# Tuning a nanobody against a DUF6922 domain protein

The chemical problem at this site was to cover exposed aromatic and aliphatic side chains, mostly on helices, while accommodating the lysines and acids around them. The target was a DUF6922 domain-containing protein from Ignavibacteria, and the binder was a 120-residue nanobody. All structures and binding changes here were computed from modelled interfaces, not measured.

Target sequence: MNKLSEKQKKYFWDCNFDELNFEDHKKFILIRLLTFADFEGIKFILKNYSAKEVNDYINSKGAMTLTHNNLCFWQKLTKYDELWEK

Starting nanobody: EVQLVESGGGLVQAGGSLRLSCAASGFTSSNRLMTWYRQAPGKEREWVAAIFSDGSTAYADSVKGRFTISRDNSKNTVYLQMNSLKPEDTAVYYCNVIERGPSGPLLDYWGQGTQVTVSS

In silico complex, binder last:
Amino acid sequence: MNKLSEKQKKYFWDCNFDELNFEDHKKFILIRLLTFADFEGIKFILKNYSAKEVNDYINSKGAMTLTHNNLCFWQKLTKYDELWEK
Amino acid sequence: EVQLVESGGGLVQAGGSLRLSCAASGFTSSNRLMTWYRQAPGKEREWVAAIFSDGSTAYADSVKGRFTISRDNSKNTVYLQMNSLKPEDTAVYYCNVIERGPSGPLLDYWGQGTQVTVSS
């Protein structure tokens, strides 16, 4: 089932949002949401991704693509295990 | 039943300081992420500072070194000490809490907001 809703549309200004599907575009969606780090994006990530998935991205490419404050925030949040979906 | 009440906003001259408070009650667990957000007129609400249950903190680059988030667990209150304020810091400041218990849903709560106005 597609987990995307109108709440996420603002993050995808450069593509056709109606054609996005969470299951098919999971990594692209993650990369976009990590970049914005606003409340709706944070909540979506906590609900739909594992700490491991997010940590793998930020340790591989995050330092080159994320702002310093976003990287620091996500590094701390991925270590705060009790908020993540189990 | 969860209530968050911000206070401490006001008008201050550039270079001045304010201390915001977020008093919290009604929570079902102690495992919480508390974040201050702000929203300037015509802008999206943006993340400012966060404090995790283990006491670690994170700050947006625009406020790092000037703002300090802290917590008093005996009062269920989180603070934002704002120093060296700039006109660009003018916004409504909101506290936000996200919590999750074992096997429970992700829950989020917002306060009403408190206005901070920094004059030049």

Numbering is sequential along each chain and follows no antibody scheme. Mutations always refer to the binder, and the starting design was the first lead.

## 1. F52M + I98L + D108L

Phe52 in CDR2 lay against target Lys76, Leu77 and Tyr80. In CDR3, Ile98 touched target Phe39 and Leu46, while Asp108 met Phe39 and paired with Lys43. Predicted recognition was far poorer than in the starting design. No reliable pose emerged, and no single mutation could be blamed.

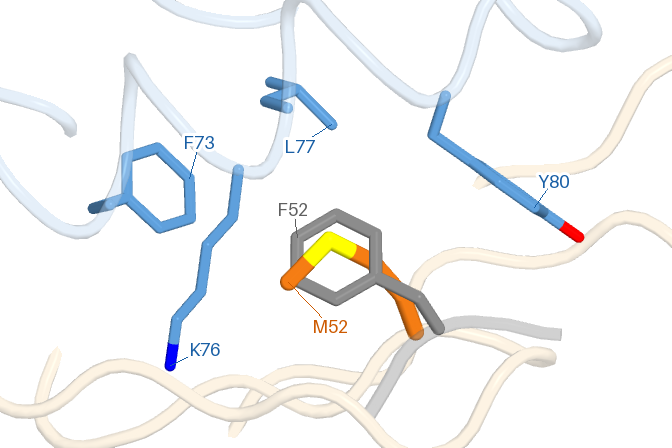
F52M near target Phe73, Lys76, Leu77 and Tyr80, with the old side chain gray, the new one orange and target residues blue. Dashes in these pictures mark polar contacts in a single prediction; the text goes by what most predictions agree on, which may be fewer bonds.

## 2. R32L + S56A + R100K

Arg32 in CDR1 made a backbone hydrogen bond to target Tyr80, and Ser56 in CDR2 grazed Lys76. Arg100 in CDR3 bonded to the target's Leu83 backbone and paired with Glu85. Against the current lead, the trio sharply lowered predicted affinity. The model settled on no pose, leaving the cause open.

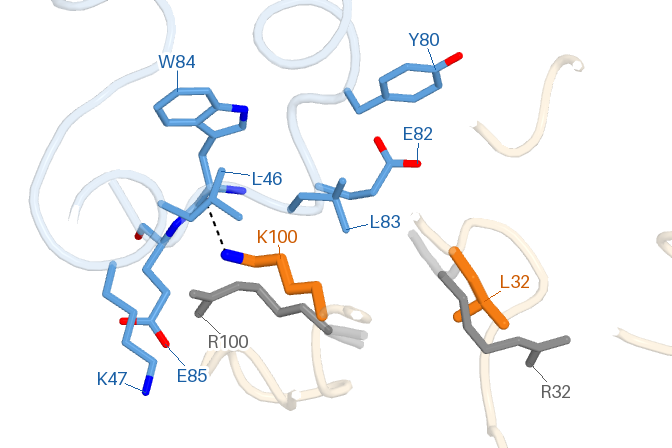
R100K and R32L near target Tyr80, Glu82, Leu83 and Glu85.

## 3. N31D + F52M + S53Q

Asn31 in CDR1 touched target Glu82, Ser53 hydrogen-bonded to target Tyr80, and Phe52 covered the patch beside it. These mutations made modelled binding much weaker, with no dependable pose. F52M had now appeared in two such variants, but never alone.

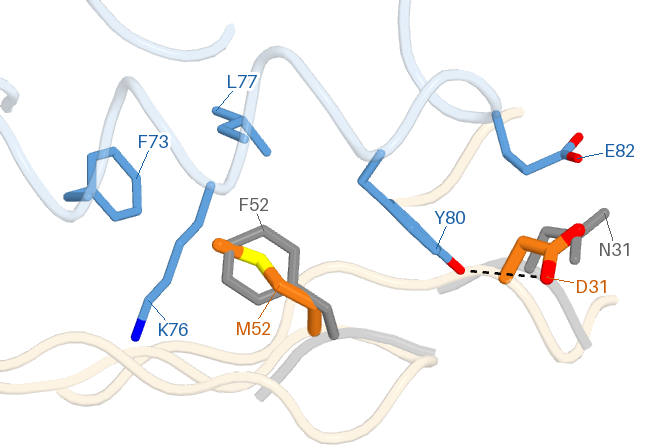
F52M and N31D near target Lys76, Leu77, Tyr80 and Glu82.

## 4. N96Q

Asn96, at the base of CDR3, rested on target Phe39. N96Q was predicted to be detrimental. Glutamine kept that contact, but binder Ile98 lost target Leu46, suggesting that the longer side chain disturbed nearby packing.

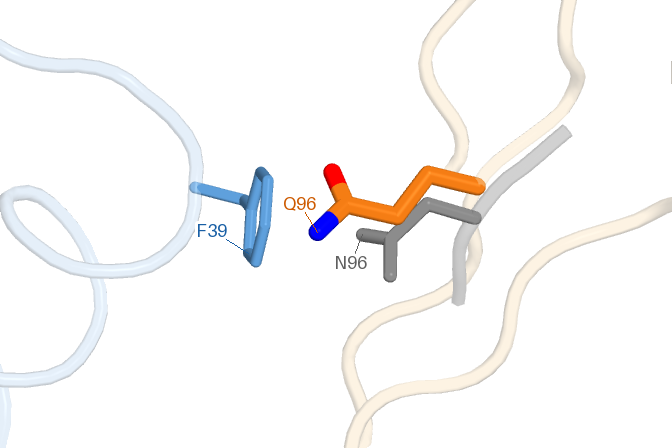
N96Q beside target Phe39.

## 5. I98L

Ile98 sat against target Phe39 and Leu46. With I98L alone, affinity was expected to rise, and this variant became the current lead. Leucine touched Phe39 and Lys43, while binder Arg100 gained packing against target Glu85. Moving the branch away from the backbone probably gave a better hydrophobic fit.

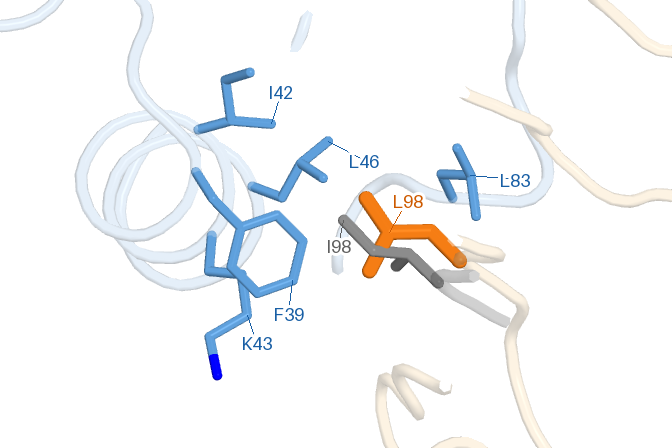
I98L among target Phe39, Ile42, Lys43, Leu46 and Leu83.

## 6. E99R

Glu99 in CDR3 only brushed target Leu83. In the E99R variant, predicted recognition improved over the current lead, and the mutation was carried forward. Arg99 was just as peripheral, but binder Arg32 gained a salt bridge to target Glu82 while losing its bond to Tyr80. The benefit looked indirect, perhaps from reversing a charge near the target's acidic loop.

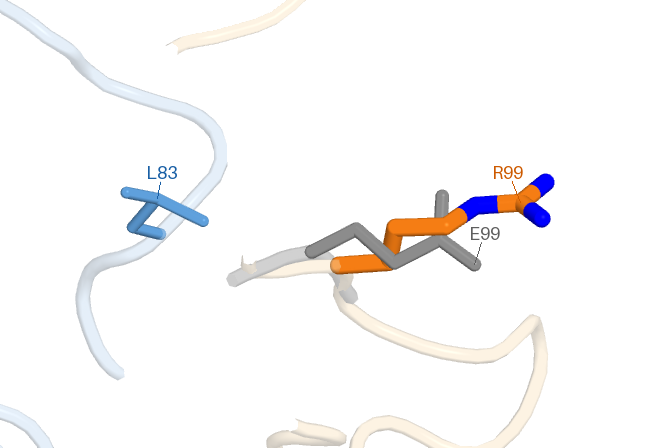
E99R beside target Leu83.

## 7. S53A + R100K + D108Q

Ser53 leaned on target Tyr80, while Arg100 and Asp108 formed salt bridges with target Glu85 and Lys43. Relative to the current lead, the combination greatly lowered computed affinity and gave no credible pose. Neutral glutamine could not have kept the Lys43 ion pair, though that loss was not isolated.

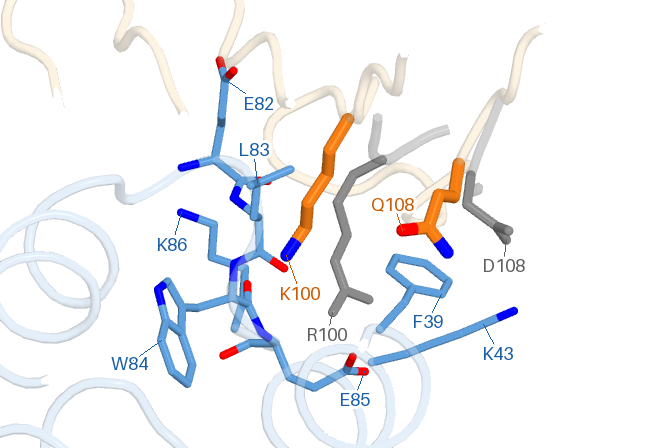
R100K and D108Q laid onto the earlier pose, near target Phe39, Lys43, Leu83 and Glu85.

## 8. R100S

Arg100 lay along target Leu83, Trp84 and Glu85. R100S made predicted binding far weaker, and no trustworthy pose remained. Serine presumably lacked both the reach to cover this loop and the charge to complement it.

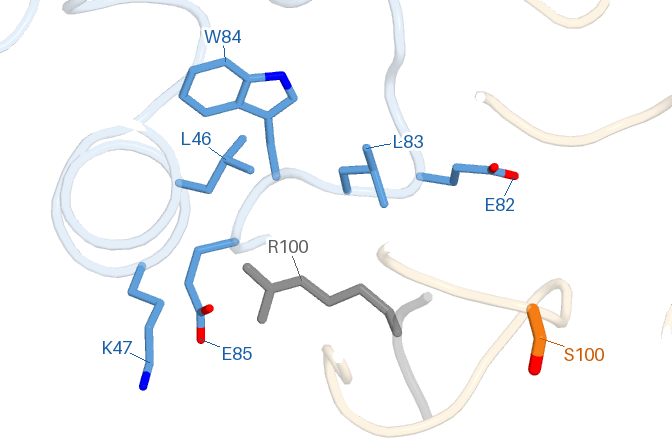
R100S laid onto the earlier pose, near target Glu82, Leu83, Trp84 and Glu85.

## 9. A58K

Ala58 in CDR2 sat against target Phe73. A58K was predicted to be strongly detrimental. Lysine reached Ile42 as well, but the pose shifted and binder Leu33 lost its hold on target Tyr80. There was probably too little room for a long, charged side chain.

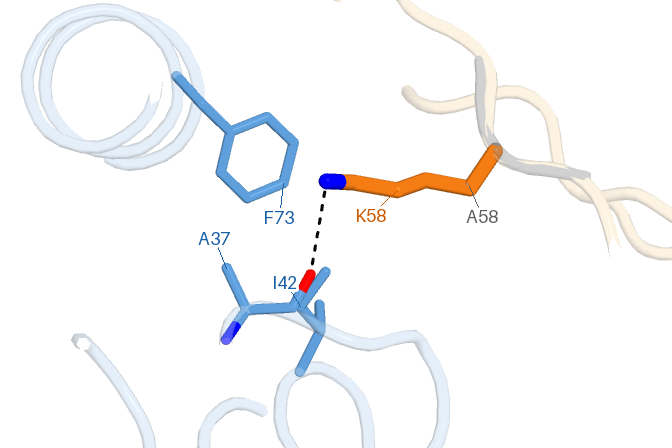
A58K near target Ala37, Ile42 and Phe73, with the old binder laid onto the new pose.

## 10. F52I

Phe52 spanned target Lys76, Leu77 and Tyr80. With F52I, affinity was expected to fall steeply. Isoleucine no longer reached Leu77, and several framework contacts disappeared. Hydrophobicity alone seemed a poor substitute for the broad, flat ring.

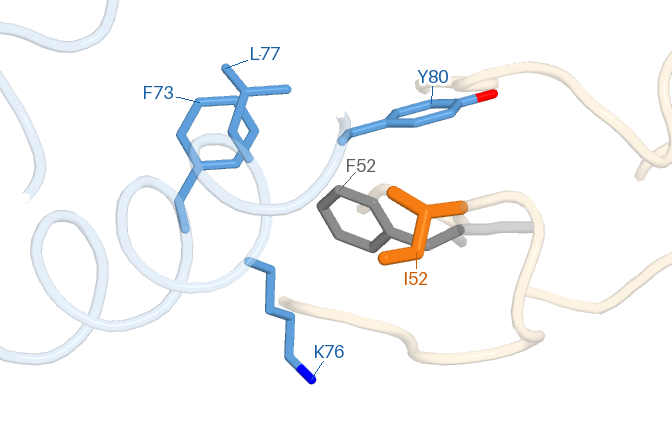
F52I against target Phe73, Lys76, Leu77 and Tyr80.

## 11. L106D

Leu106 in CDR3 covered target Leu46 and Lys47. In the L106D variant, modelled recognition was far poorer than in the current lead. Aspartate made no lasting contact despite the nearby lysines, suggesting that this spot favored nonpolar packing over charge pairing.

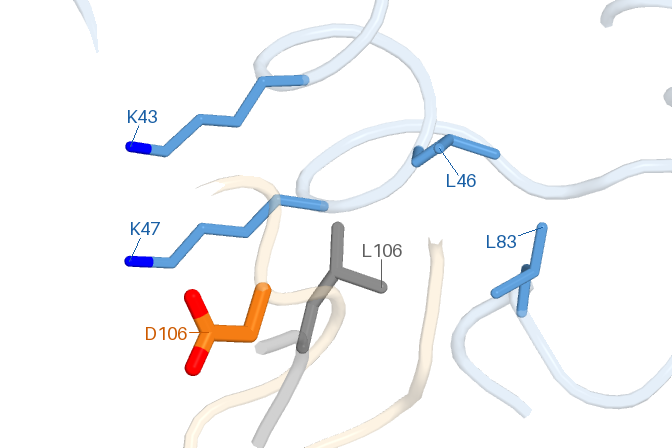
L106D near target Lys43, Leu46, Lys47 and Leu83.

## 12. N31Y

Asn31 now only skimmed target Tyr80 and Glu82. Against the current lead, N31Y lowered predicted affinity. Tyrosine found no stable partner, and the contacts did not explain the decline.

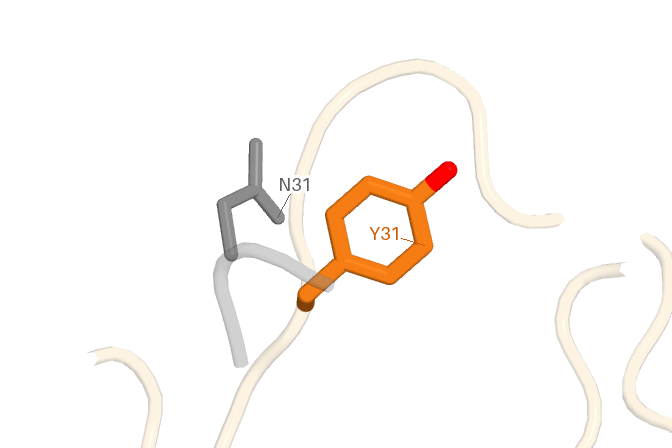
N31Y, with no target residue close enough to be drawn.

## 13. R32Y

Arg32 formed a salt bridge with target Glu82. R32Y made computed binding weaker. Tyrosine made no consistent contact, and neighboring binder Leu33 lost its backbone hydrogen bond to target Tyr80. Both losses may have contributed.

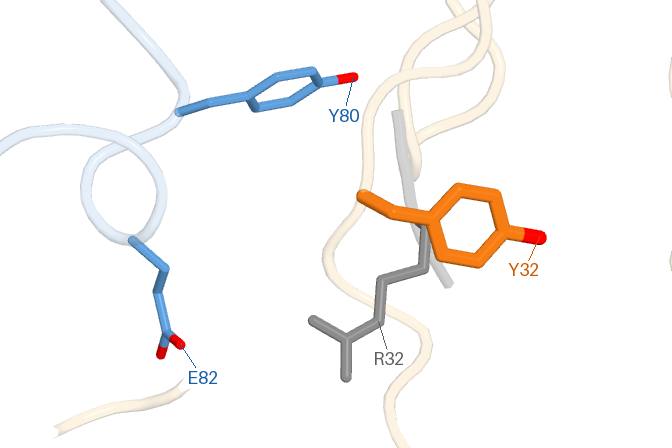
R32Y near target Tyr80 and Glu82.

## 14. S53I

Ser53 rested against target Tyr80. S53I was predicted to be roughly neutral, so the current lead stayed. Isoleucine touched the same ring while binder Phe52 lost it, so the extra bulk may simply have traded one contact for another.

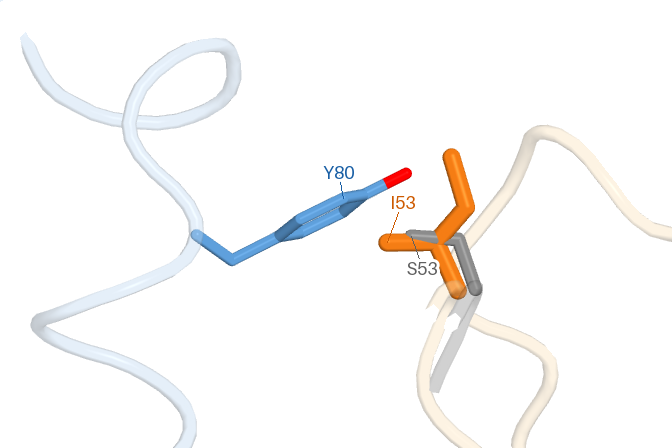
S53I beside target Tyr80.

## 15. L33Y

Leu33 in CDR1 held target Tyr80 through packing and a backbone hydrogen bond. With L33Y, affinity was expected to fall. Tyrosine reached target Phe73, Leu77 and Leu83 but gave up both links to Tyr80. The larger ring probably disturbed the surrounding fit.

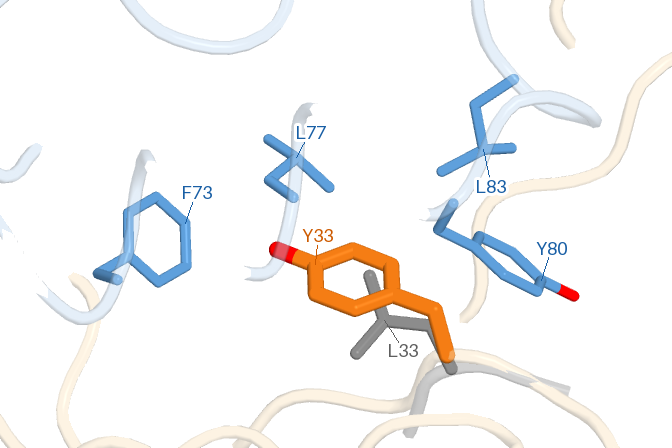
L33Y among target Phe73, Leu77, Tyr80 and Leu83.

## 16. T57V + R100K + G101D

Thr57 in CDR2 grazed target Lys76, Arg100 gripped the target loop from Leu83 to Glu85, and Gly101 had no regular partner. In this variant, predicted recognition improved, making it the current lead.

Val57 and Asp101 stayed peripheral. Lys100 lay against target Glu82, Leu83 and Glu85 without arginine's hydrogen bond or salt bridge, and binder Arg32 lost its ion pair. Binder Leu106, however, gained packing and a backbone hydrogen bond with target Glu85. A resettled CDR3 might explain the gain, which no single mutation could claim. Lysine at position 100 was evidently workable in this company, unlike in variants 2 and 7.

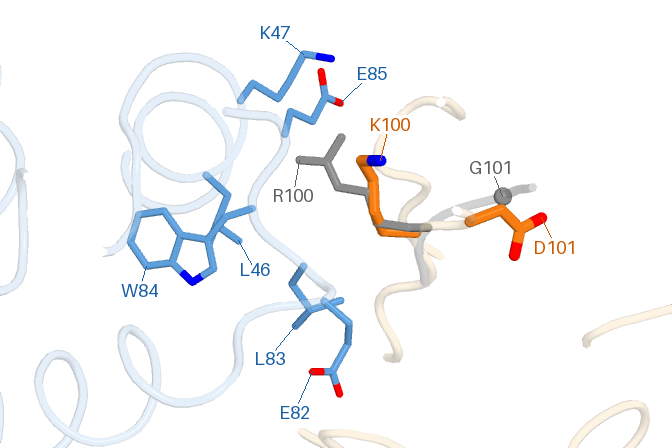
R100K and G101D near target Glu82, Leu83, Trp84 and Glu85.

## 17. L98K

Leu98 now sat between target Phe39 and Leu83. With the current lead as baseline, L98K drastically lowered predicted affinity, leaving no convincing pose. Burying a charge between these nonpolar residues was the likely cost.

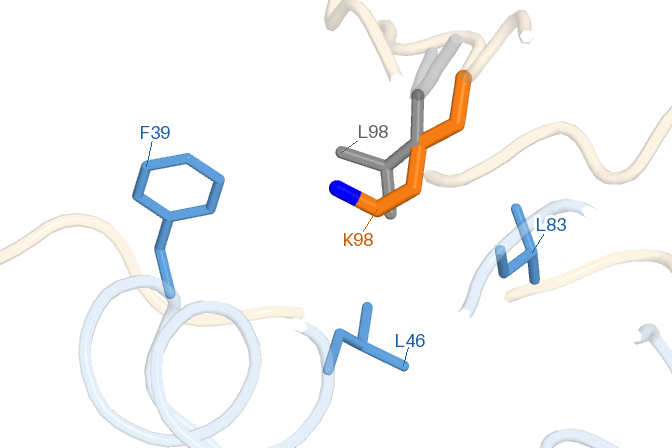
L98K near target Phe39, Leu46 and Leu83.

## 18. L33F + V57G + P105A

Leu33 touched target Tyr80 and Leu83, Val57 brushed Lys76, and Pro105 in CDR3 skimmed Glu85. Together, the mutations made modelled binding much weaker. Phe33 kept leucine's contacts and added target Phe73 and Leu77, but binder Arg45 lost its backbone bond to target Phe39. Gly57 stayed marginal and Ala105 lost touch. Crowding or added flexibility could have been responsible.

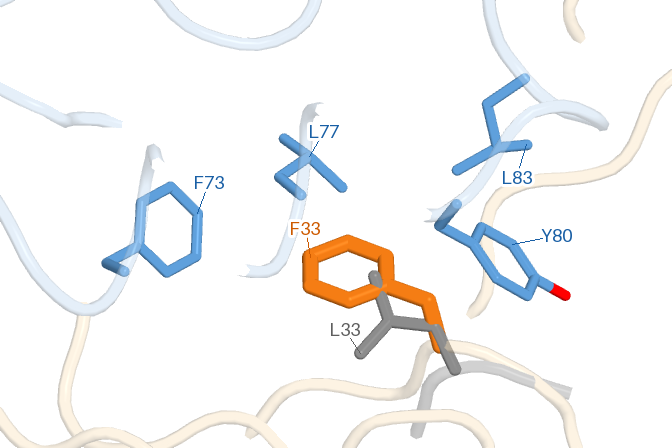
L33F among target Phe73, Leu77, Tyr80 and Leu83.

## 19. L98D

Leu98 again started against target Phe39 and Leu83. L98D was predicted to be severely detrimental, and no reliable pose was found. With both charges faring badly, this position appeared to need a nonpolar side chain.

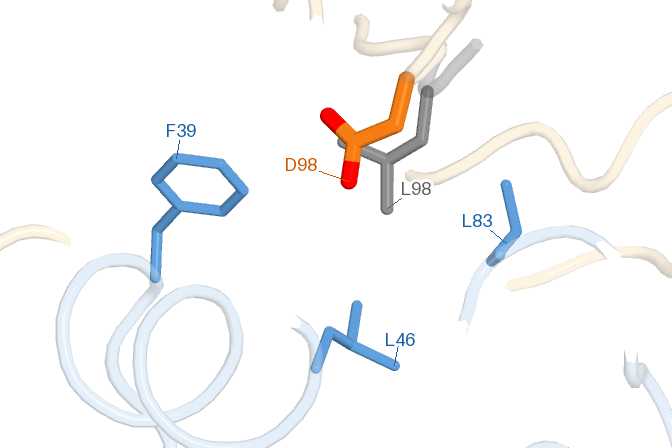
L98D laid onto the earlier pose, near target Phe39, Leu46 and Leu83.

## What the target wants from a binder

The best design was variant 16, carrying T57V + I98L + E99R + R100K + G101D. Its modelled interface was confident, and its predicted binding was far better than at the start.

Final nanobody: EVQLVESGGGLVQAGGSLRLSCAASGFTSSNRLMTWYRQAPGKEREWVAAIFSDGSVAYADSVKGRFTISRDNSKNTVYLQMNSLKPEDTAVYYCNVLRKDPSGPLLDYWGQGTQVTVSS

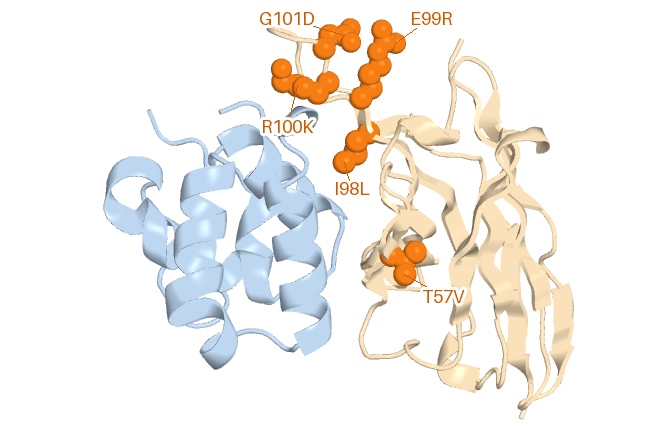
The final complex, with the target pale blue, the binder pale orange and side chains that differ from the start as orange spheres.

The predictions favored well-fitted nonpolar side chains on the binder: Leu98 against target Phe39 and Leu83, Leu106 over Leu46 and Lys47, aromatic Phe52 across Lys76, Leu77 and Tyr80, small Ala58 at Phe73, and Leu33 with its backbone bond to Tyr80. Framework Tyr37, Trp47 and Trp110 covered more of the hydrophobic surface, though they were never varied.

Around that core, the model preferred arginine over glutamate at binder position 99 and a long, basic residue at 100, facing the target's acidic loop. Binder Glu44 and Asp108 retained salt bridges to target Lys10 and Lys43, although neither was tested alone. Position 53 tolerated isoleucine.

The predictions argued against charge at binder position 98, aspartate at 106, lysine at 58, isoleucine at 52, serine at 100, glutamine at 96 and tyrosine at 31 to 33. Reaching more target residues was not favored when it came at the expense of the existing fit.